# Tuning a nanobody against an HPt domain, one trial at a time

The target is an HPt domain-containing protein from Paracoccaceae, possibly just one domain of it. HPt domains typically pass phosphoryl groups along bacterial signalling chains.

Target sequence: MAQVSRLRCDEAMALDPARLVVLYAELGQDAAERVISAAMEDLAGHLNMLEDAATIGHRTRLRRTIAEICVLAEQVGLTSMVRVARHLAQCVEQDDPIAQSAVMARLGRIAERSLTEVWDLGDLSS

The binder is a nanobody of 114 residues, numbered sequentially along its chain rather than by an antibody scheme.

Starting design: QVQLVESGGGLVQAEGSLRLSCLVSGDIFSDYTKGWYRQAPGKQREFVARIYSDGDTEYADSVRGRFTISKDNSKKTLYLQMGSLQPEDTAVYYCRLGGYRSYWGQGTQVTVSS

Backbone model:
């Protein structure tokens, strides 16, 4: 019996490895790894900025930070993160604070899992 | 600056238990994803268990139901309770913190005899 829970398992897939393969092919290993590492550091910083902006209720900073997260996440193929960040932007535009809070918590969970998967790919594969 | 020190490894008989600890120096403990990995002789390092900053956990299928990961943020310590140990659990066990950077401990040997 097909259930909604299968979609939740698909959401745990945090990256599209095809985007990373393209980066390695275009830049070579050393340059691609530097780009990926820089993007990961930038994403972590922007996630902290997002939490700060939400805490103080600064809507303009929220919008800007979400847009920057989308750009950075697309750069390295973090497709689930892009999808959730776009949903968060919709919640901010609709002034729906209950949905905003729930989607922000989900973005934090997806972001942490995405970073973990990227590091696992780098540290565990040969 | 950041150091991860594992302890609690040793020799144990099959079906026995061990508790591993990983003490972390530095302020990153609470915010980073915490995990245990292991490497058996002649094999690649493999994932064992992880605990996310929100408390959610994941386990490798080979250890699910036998191992329990936990943390104590105030002591900056990560734990792995290992039960029902089998000889195939023999490996060097590493603790790891992952965030925008990745940090590894030096490892602690676990040996399970038949």
């Amino acid at each position: 019996m097909a259930q909604v829970s299968r979609l939740r398992c698909d959401e745990a897939m945090a990256l599209d490895p095809a985007r990373l393969v393209v980066l390695y092919a275009e830049l070579g290993q050393d340059a691609a790894e530097r780009v990926i590492s820089a993007a990961m550091e930038d994403l972590a910083g922007h996630l902290n900025m997002l939490e700060d902006a939400a805490t103080i209720g600064h809507r303009t900073r929220l919008r800007r930070t979400i847009a920057e997260i989308c750009v950075l996440a697309e750069q390295v193929g973090l497709t689930s993160m892009v999808r959730v960040a776009r949903h968060l932007a919709q919640c901010v535009e609709q002034d729906d604070p209950i949905a905003q809070s729930a989607v922000m918590a989900r973005l934090g969970r997806i972001a942490e899992r995405s970073l973990t998967e990227v590091w696992d790919l780098g540290d565990l594969s040969s | 600056q950041v150091q991860l020190v594992e302890s609690g490894g040793g020799l144990v008989q099959a079906e026995g238990s061990l508790r591993l600890s990983c003490l972390v120096s530095g302020d990153i403990f609470s915010d980073y994803t915490k995990g245990w990995y292991r490497q058996a002789p002649g094999k690649q390092r493999e994932f064992v268990a992880r605990i996310y900053s929100d408390g959610d956990t994941e386990y490798a299928d080979s250890v699910r139901g036998r191992f329990t990961i936990s943390k104590d943020n105030s002591k900056k310590t990560l734990y792995l309770q290992m039960g029902s140990l089998q000889p195939e659990d023999t490996a060097v066990y590493y603790c790891r913190l992952g965030g925008y950077r990745s940090y590894w401990g030096q490892g602690t040997q676990v040996t399970v005899s038949s």

In the starting model, the nanobody rests mainly on helical parts of the target. In CDR1, T33 hydrogen-bonds to the target's E112 and T116. In CDR2, R50 forms a salt bridge with D120, Y52 lies against E112 and R113, S53 hydrogen-bonds to E112, and D56 pairs with R113. In CDR3, R96 reaches W119, D120 and D123, the backbone of G99 bonds to W119, Y100 covers M40 and E41, and S102 meets W119 and D123. Framework residues Y37, R45 and W104 add contacts with D120, L124 and D123.

Structures and outcomes here are all computed, not measured: each gain or loss reflects how a structure prediction model rates that variant's interface. Each trial changes the current lead, which is replaced only when a variant is rated better.

## Trial 1: S53T and Y100A

With S53T in CDR2 and Y100A in CDR3, the association of this binder with the target is predicted to improve, so both changes carry forward. T53 keeps both hydrogen bonds to the target's E112 and adds side-chain contact with it. A100 gives up most of Y100's cover over M40 and E41, while the neighboring R101 now rests on E41. The smaller alanine may leave R101 more room, but the trial doesn't separate the two changes.

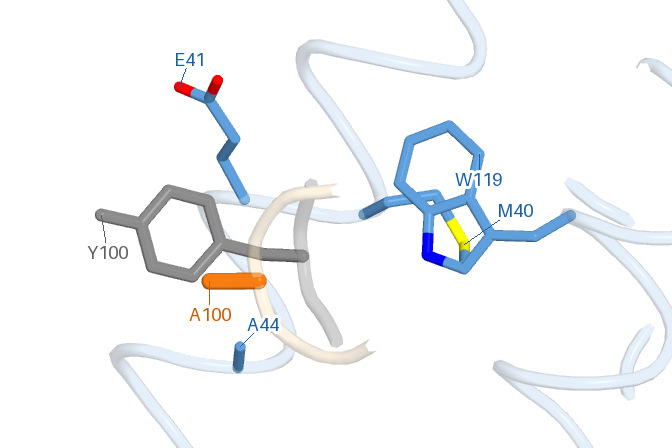
Y100A near the target's M40, E41, A44 and W119, with the old side chain gray, the new one orange and target residues blue. Throughout, dashed lines are the polar contacts of just the one model drawn; the discussion ignores those that don't recur across predictions.

## Trial 2: R50L, G99Y and A100W

Given R50L in CDR2 and G99Y and A100W in CDR3, the binder is predicted to bind the target far less readily, and the current lead stays. In the lead, R50 touches T116 and pairs with D120, G99 bonds to W119 through its backbone, and A100 makes only light contact. The model offers no trustworthy placement for the replacements. One likely factor is that uncharged leucine can't form a salt bridge with D120, though the two bulky CDR3 changes may matter as much.

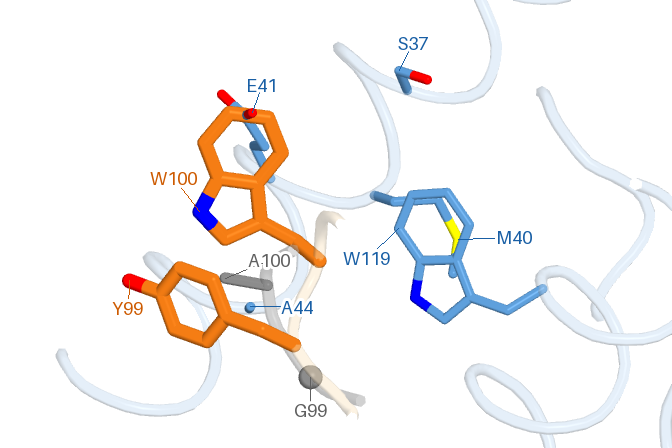
G99Y and A100W laid onto the earlier design's pose, with the target's S37, M40, E41, A44 and W119.

## Trial 3: Y52G, D54Q and R101D

With the current lead as the baseline, Y52G and D54Q in CDR2 plus R101D in CDR3 sharply lower predicted affinity for the target. The lead is unchanged. Before the changes, Y52 lies on E112 and R113, D54 pairs with R113, and R101 pairs with E41. Afterward, no contact can be read with confidence. R101D probably hurts by placing a negative charge near the target's negative E41, but its share of the loss is unknown.

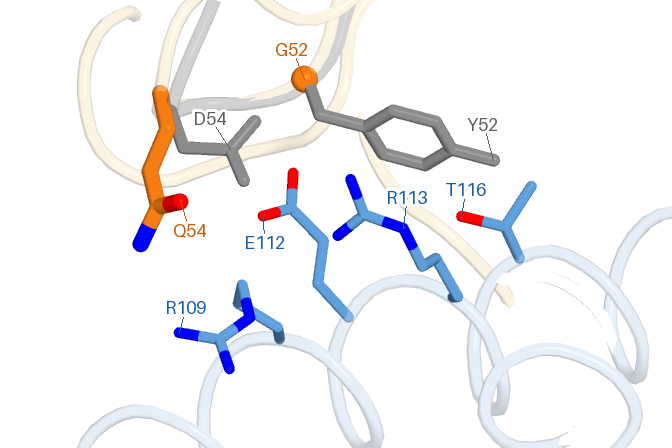
Y52G and D54Q laid onto the earlier design's pose, with the target's R109, E112, R113 and T116.

## Trial 4: Y52E, D56S and S102A

When you put Y52E and D56S into CDR2 and S102A into CDR3, predicted affinity for the target falls steeply, so the lead holds its place. It has Y52 against E112 and R113, D56 in salt bridges with R8 and R113, and S102 against W119. The variant's own interface is too uncertain to interpret. Y52E swaps an aromatic ring for a negative charge beside the target's E112, a plausible source of repulsion.

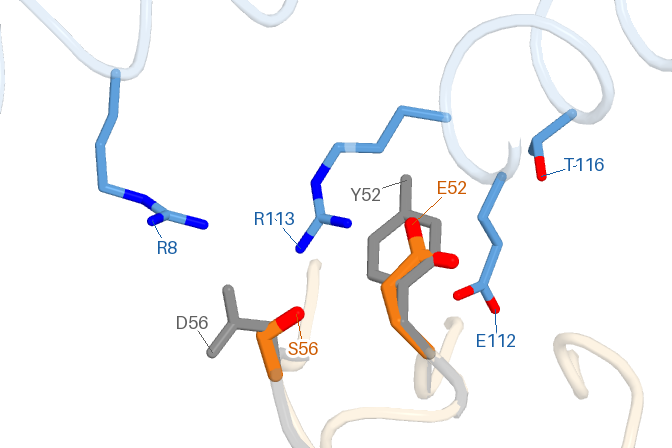
Y52E and D56S laid onto the earlier design's pose, with the target's R8, E112, R113 and T116.

## Trial 5: Y52P and A100W

With Y52P in CDR2 and A100W in CDR3, the association of this binder with the target is predicted to deteriorate badly. Neither change is kept. Y52 had been lying along E112 and R113, and A100 had been only lightly engaged with M40, E41, A44 and W119. The new contacts can't be placed reliably. Proline lacks tyrosine's aromatic ring, which may weaken the CDR2 contact, but the much larger W100 could also be responsible.

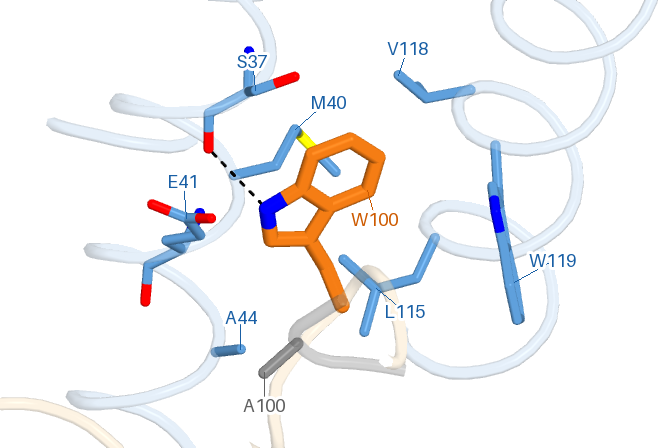
A100W with the target's S37, M40, E41, A44, L115, V118 and W119.

## Trial 6: Y52V and R96P

Given Y52V in CDR2 and R96P in CDR3, the binder is predicted to bind the target much less readily, and the lead remains. Y52 covers E112 and R113 there, while R96 sits on W119 and forms salt bridges with D120 and D123. The model can't settle on contacts for V52 or P96. Proline has no charge to offer the two aspartates, so losing R96 is a reasonable suspect.

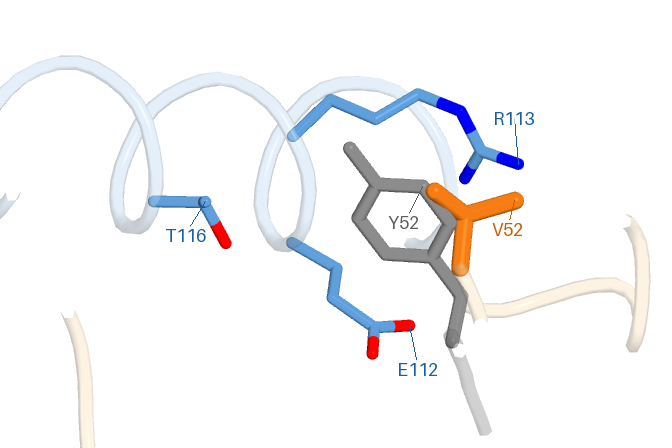
Y52V laid onto the earlier design's pose, with the target's E112, R113 and T116.

## Trial 7: T53R, G98R and A100F

With the current lead as the baseline, T53R in CDR2 plus G98R and A100F in CDR3 greatly lower predicted affinity for the target. The lead stands. Some contacts look favorable: R53 gains a salt bridge with E112, R98 reaches W119, and F100 lies on E41 and A44. But G99 loses its backbone bond to W119, and R101 lets go of E41. The larger CDR3 side chains may disturb their neighbors, at a cost greater than the new contacts repay.

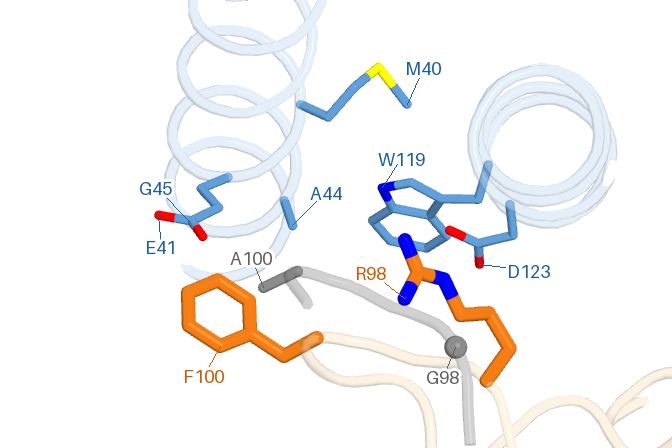
G98R and A100F with the target's M40, E41, A44, G45, W119 and D123.

## Trial 8: R96Y and A100E

When you put R96Y and A100E into CDR3, predicted affinity for the target falls by a large margin, and the lead is retained. The binder also adopts a different pose. R96 had held W119, D120 and D123, whereas Y96 now rests on V71. A100 had made slight contact around M40 and E41, whereas E100 bonds to R86 through its backbone. Tyrosine can't replace arginine's positive charge beside the aspartates, which may help explain why the original pose is lost.

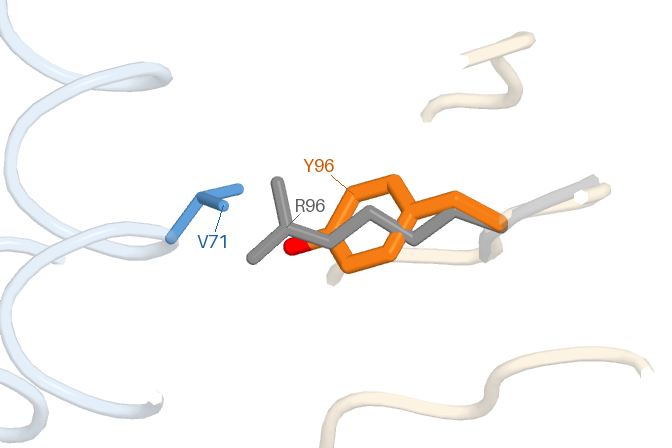
R96Y beside the target's V71, with the old binder laid onto the new pose.

## Trial 9: Y52W, D56E and R96N

With Y52W and D56E in CDR2 and R96N in CDR3, the association of this binder with the target is predicted to deteriorate severely. The lead keeps its Y52 contact with E112 and R113, its D56 salt bridges with R8 and R113, and its R96 contacts with W119, D120 and D123. None of the replacements settles into a dependable position. W52 stays aromatic and E56 stays negative, so the neutral N96 is the clearest chemical break, though not a proven cause.

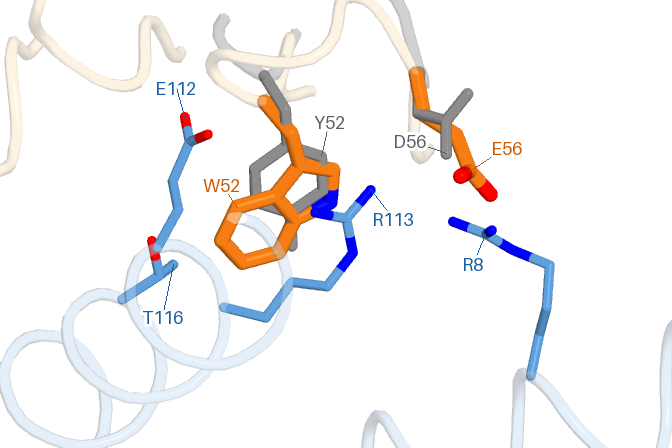
Y52W and D56E laid onto the earlier design's pose, with the target's R8, E112, R113 and T116.

## Trial 10: R50H and S102Y

Given R50H in CDR2 and S102Y in CDR3, the binder is predicted to bind the target far less readily, so the lead doesn't move. Its R50 touches T116 and pairs with D120, and its S102 sits against W119. The variant's contacts remain unresolved. Histidine is shorter than arginine and often neutral, making it a less dependable partner for D120, while Y102 adds bulk where a small residue had been.

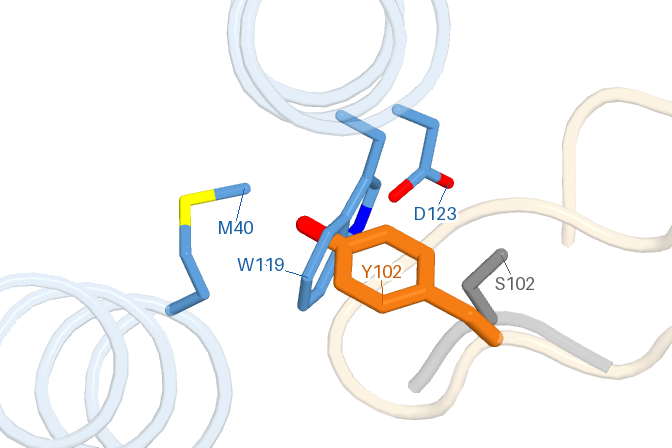
S102Y laid onto the earlier design's pose, with the target's M40, W119 and D123.

## Trial 11: D56W, G98T and G99F

With the current lead as the baseline, D56W in CDR2 plus G98T and G99F in CDR3 raise predicted affinity for the target, and this variant becomes the new lead. D56's salt bridges with R8 and R113 disappear, leaving W56 only grazing R113. T33 and D54 each lose a contact too. In CDR3, T98 gains contact with T116 and W119, while F99 reaches A44, L47, E112 and L115 and keeps the backbone bond to W119. Phenylalanine's nonpolar ring suits that largely greasy patch, a likely contributor to the gain.

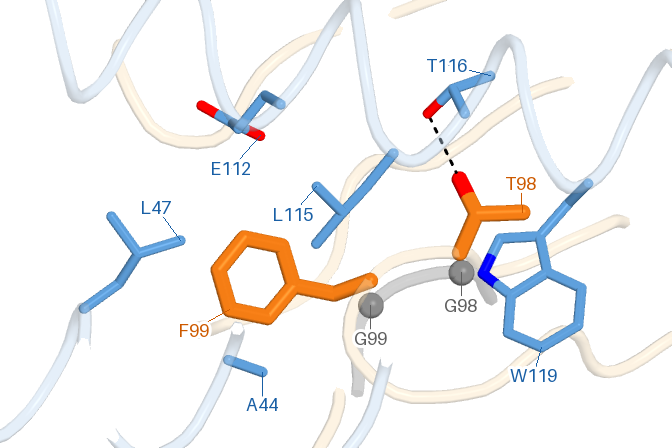
G98T and G99F with the target's A44, L47, E112, L115, T116 and W119.

## Trial 12: Y52W, A100H and S102D

When you put Y52W into CDR2 and A100H and S102D into CDR3, predicted affinity for the target falls heavily, and the lead is kept. W52 holds E112 and R113 and adds T116. H100 extends from E41 to M40 and A44, and D102 still meets W119. Yet the pose shifts: F99 leaves A44 and L47, and R101 leaves E41. Losing part of F99's nonpolar contact may outweigh the local gains.

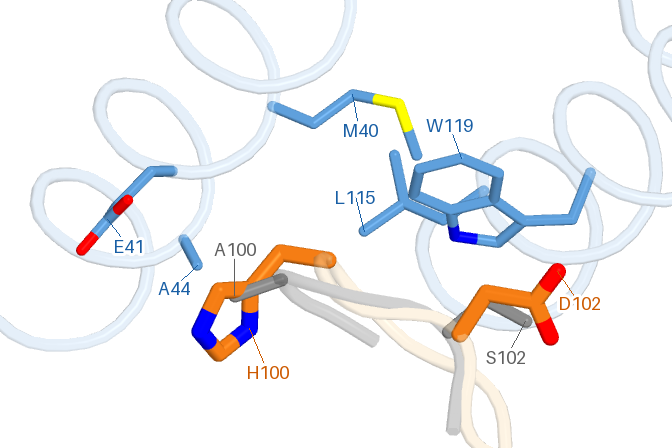
A100H and S102D with the target's M40, E41, A44, L115 and W119.

## Trial 13: Y52T and S102N

With Y52T in CDR2 and S102N in CDR3, the association of this binder with the target is predicted to deteriorate greatly. The lead survives. T52 still touches E112 but no longer R113, and N102 stays against W119 as S102 did. Threonine is smaller than tyrosine and has no ring, which fits the lost contact. Even so, these modest differences don't explain so large a drop.

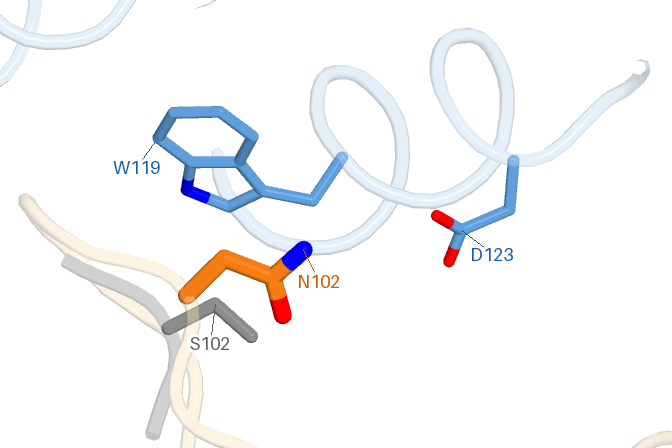
S102N with the target's W119 and D123.

## Trial 14: Y52F, R96Y and F99L

Given Y52F in CDR2 plus R96Y and F99L in CDR3, the binder is predicted to bind the target much less readily, so nothing carries forward. The lead has Y52 on E112 and R113, R96 on W119 and D120, and F99 among A44, L47, E112 and L115. The variant yields no interface worth reading in detail. R96Y again removes a positive charge near D120, a probable weakness, while leucine also gives up F99's aromatic ring.

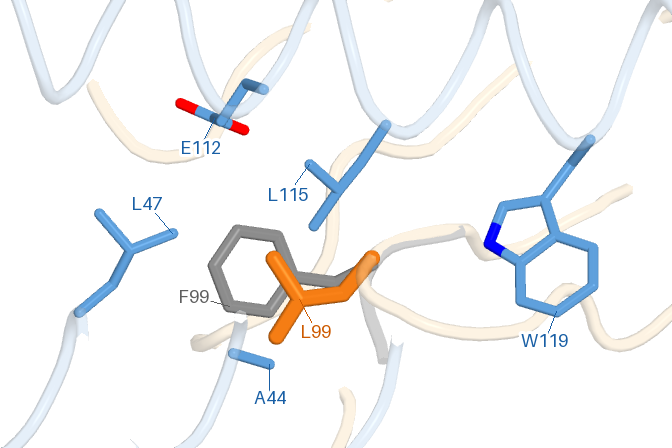
F99L laid onto the earlier design's pose, with the target's A44, L47, E112, L115 and W119.

## Trial 15: T57I, E58K and F99W

With the current lead as the baseline, T57I and E58K in CDR2 plus F99W in CDR3 raise predicted affinity for the target, and the variant takes over as lead. Position 57 has no steady target contact before or after. K58 loses E58's salt bridge with R113, but D54 now pairs with R113 and W56 bonds to D10. W99 keeps F99's contacts and adds A111. Tryptophan's larger aromatic surface plausibly helps, though the three changes aren't separated.

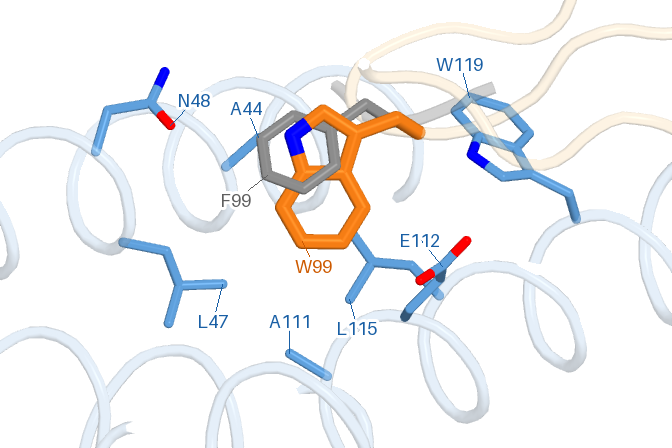
F99W with the target's A44, L47, N48, A111, E112, L115 and W119.

## Trial 16: W56S, W99R and A100F

When you put W56S into CDR2 and W99R and A100F into CDR3, predicted affinity for the target falls dramatically, leaving the lead in place. W56 had covered R8, C9 and D10, while S56 only bonds to R113. R99 keeps the backbone bond to W119 but loses W99's side-chain contacts with A44, L47, A111, E112 and L115. F100 gains M40 and A44. A charged arginine is poorly suited to a mostly nonpolar patch, which may account for much of the loss.

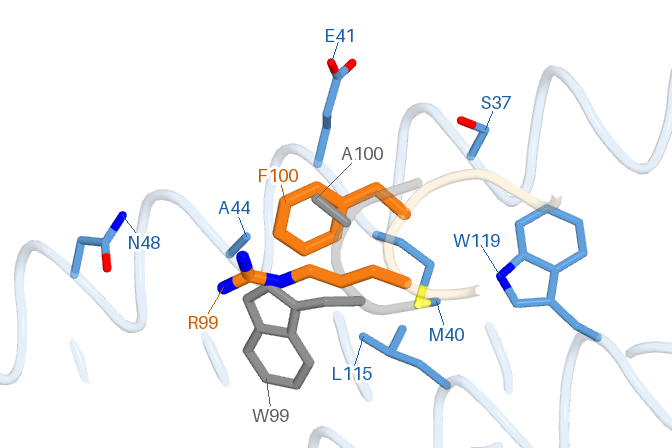
W99R and A100F with the target's S37, M40, E41, A44, N48, L115 and W119.

## Trial 17: Y52N and W99V

With Y52N in CDR2 and W99V in CDR3, the association of this binder with the target is predicted to deteriorate profoundly, and the lead is untouched. Y52 meets E112 and R113 there, and W99 fills out the contact with A44, L47, A111, E112 and L115. The replacements have no convincing position in the model. Valine is nonpolar but far smaller than tryptophan, so it probably covers less of that patch.

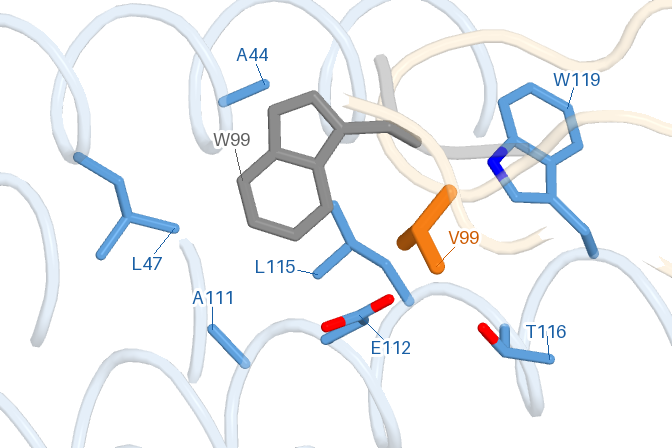
W99V laid onto the earlier design's pose, with the target's A44, L47, A111, E112, L115, T116 and W119.

## Trial 18: T33K, W56Q and R101F

Given T33K in CDR1, W56Q in CDR2 and R101F in CDR3, the binder is predicted to bind the target far less readily, and the lead stays. Its T33 bonds to E112, its W56 lies on R8, C9 and D10, and its R101 pairs with E41. The variant's interface can't be modelled with confidence. Phenylalanine can't form R101's salt bridge, one plausible loss among three changes.

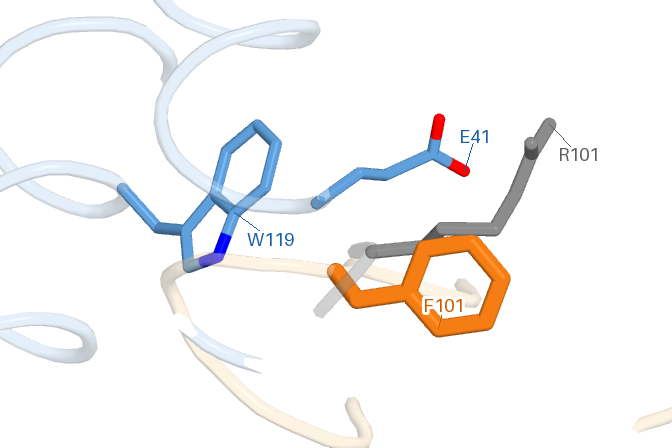
R101F laid onto the earlier design's pose, with the target's E41 and W119.

## The best design

The best design is the lead from trial 15. It is predicted to bind far better than the starting design, and its modelled interface is confident. It differs from the start by S53T, D56W, T57I, E58K, G98T, G99W and Y100A.

Final design: QVQLVESGGGLVQAEGSLRLSCLVSGDIFSDYTKGWYRQAPGKQREFVARIYTDGWIKYADSVRGRFTISKDNSKKTLYLQMGSLQPEDTAVYYCRLTWARSYWGQGTQVTVSS

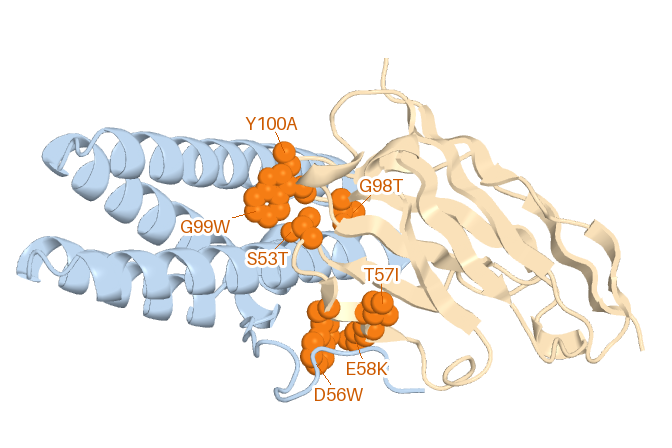
The whole final complex, with the target pale blue, the binder pale orange and the side chains that differ from the start shown as orange spheres.

## What this target wants from a binder

The predictions favor a large aromatic side chain at position 99, set against the target's A44, L47, A111 and L115. Phenylalanine and then tryptophan appear in improved designs; leucine, valine and arginine appear only in losing ones. So does tyrosine, alongside two other changes, so being aromatic may not be enough.

Around that center, they favor positive charge facing the target's acidic residues: R50 toward D120, R96 toward D120 and D123, and R101 toward E41. Every variant that replaces one of these fares far worse, though always with other changes present. Y52, against E112 and R113, follows the same pattern: even phenylalanine and tryptophan fail there in combination.

Small residues look safest at 100 and 102. Alanine at 100 belongs to an improved design, while larger replacements appear only in losing ones. Serine at 102 is best left alone, since even alanine loses in combination. Threonine suits position 53, where it meets E112, and W56 can cover R8, C9 and D10 despite replacing a charged residue. The roles of I57 and K58 remain unclear, as neither shows steady contact with the target.

The main things to avoid are negative charge near E41, loss of the arginines beside the acidic residues, and small or charged side chains at 99. Because no change was tried alone, these are preferences to test, not rules.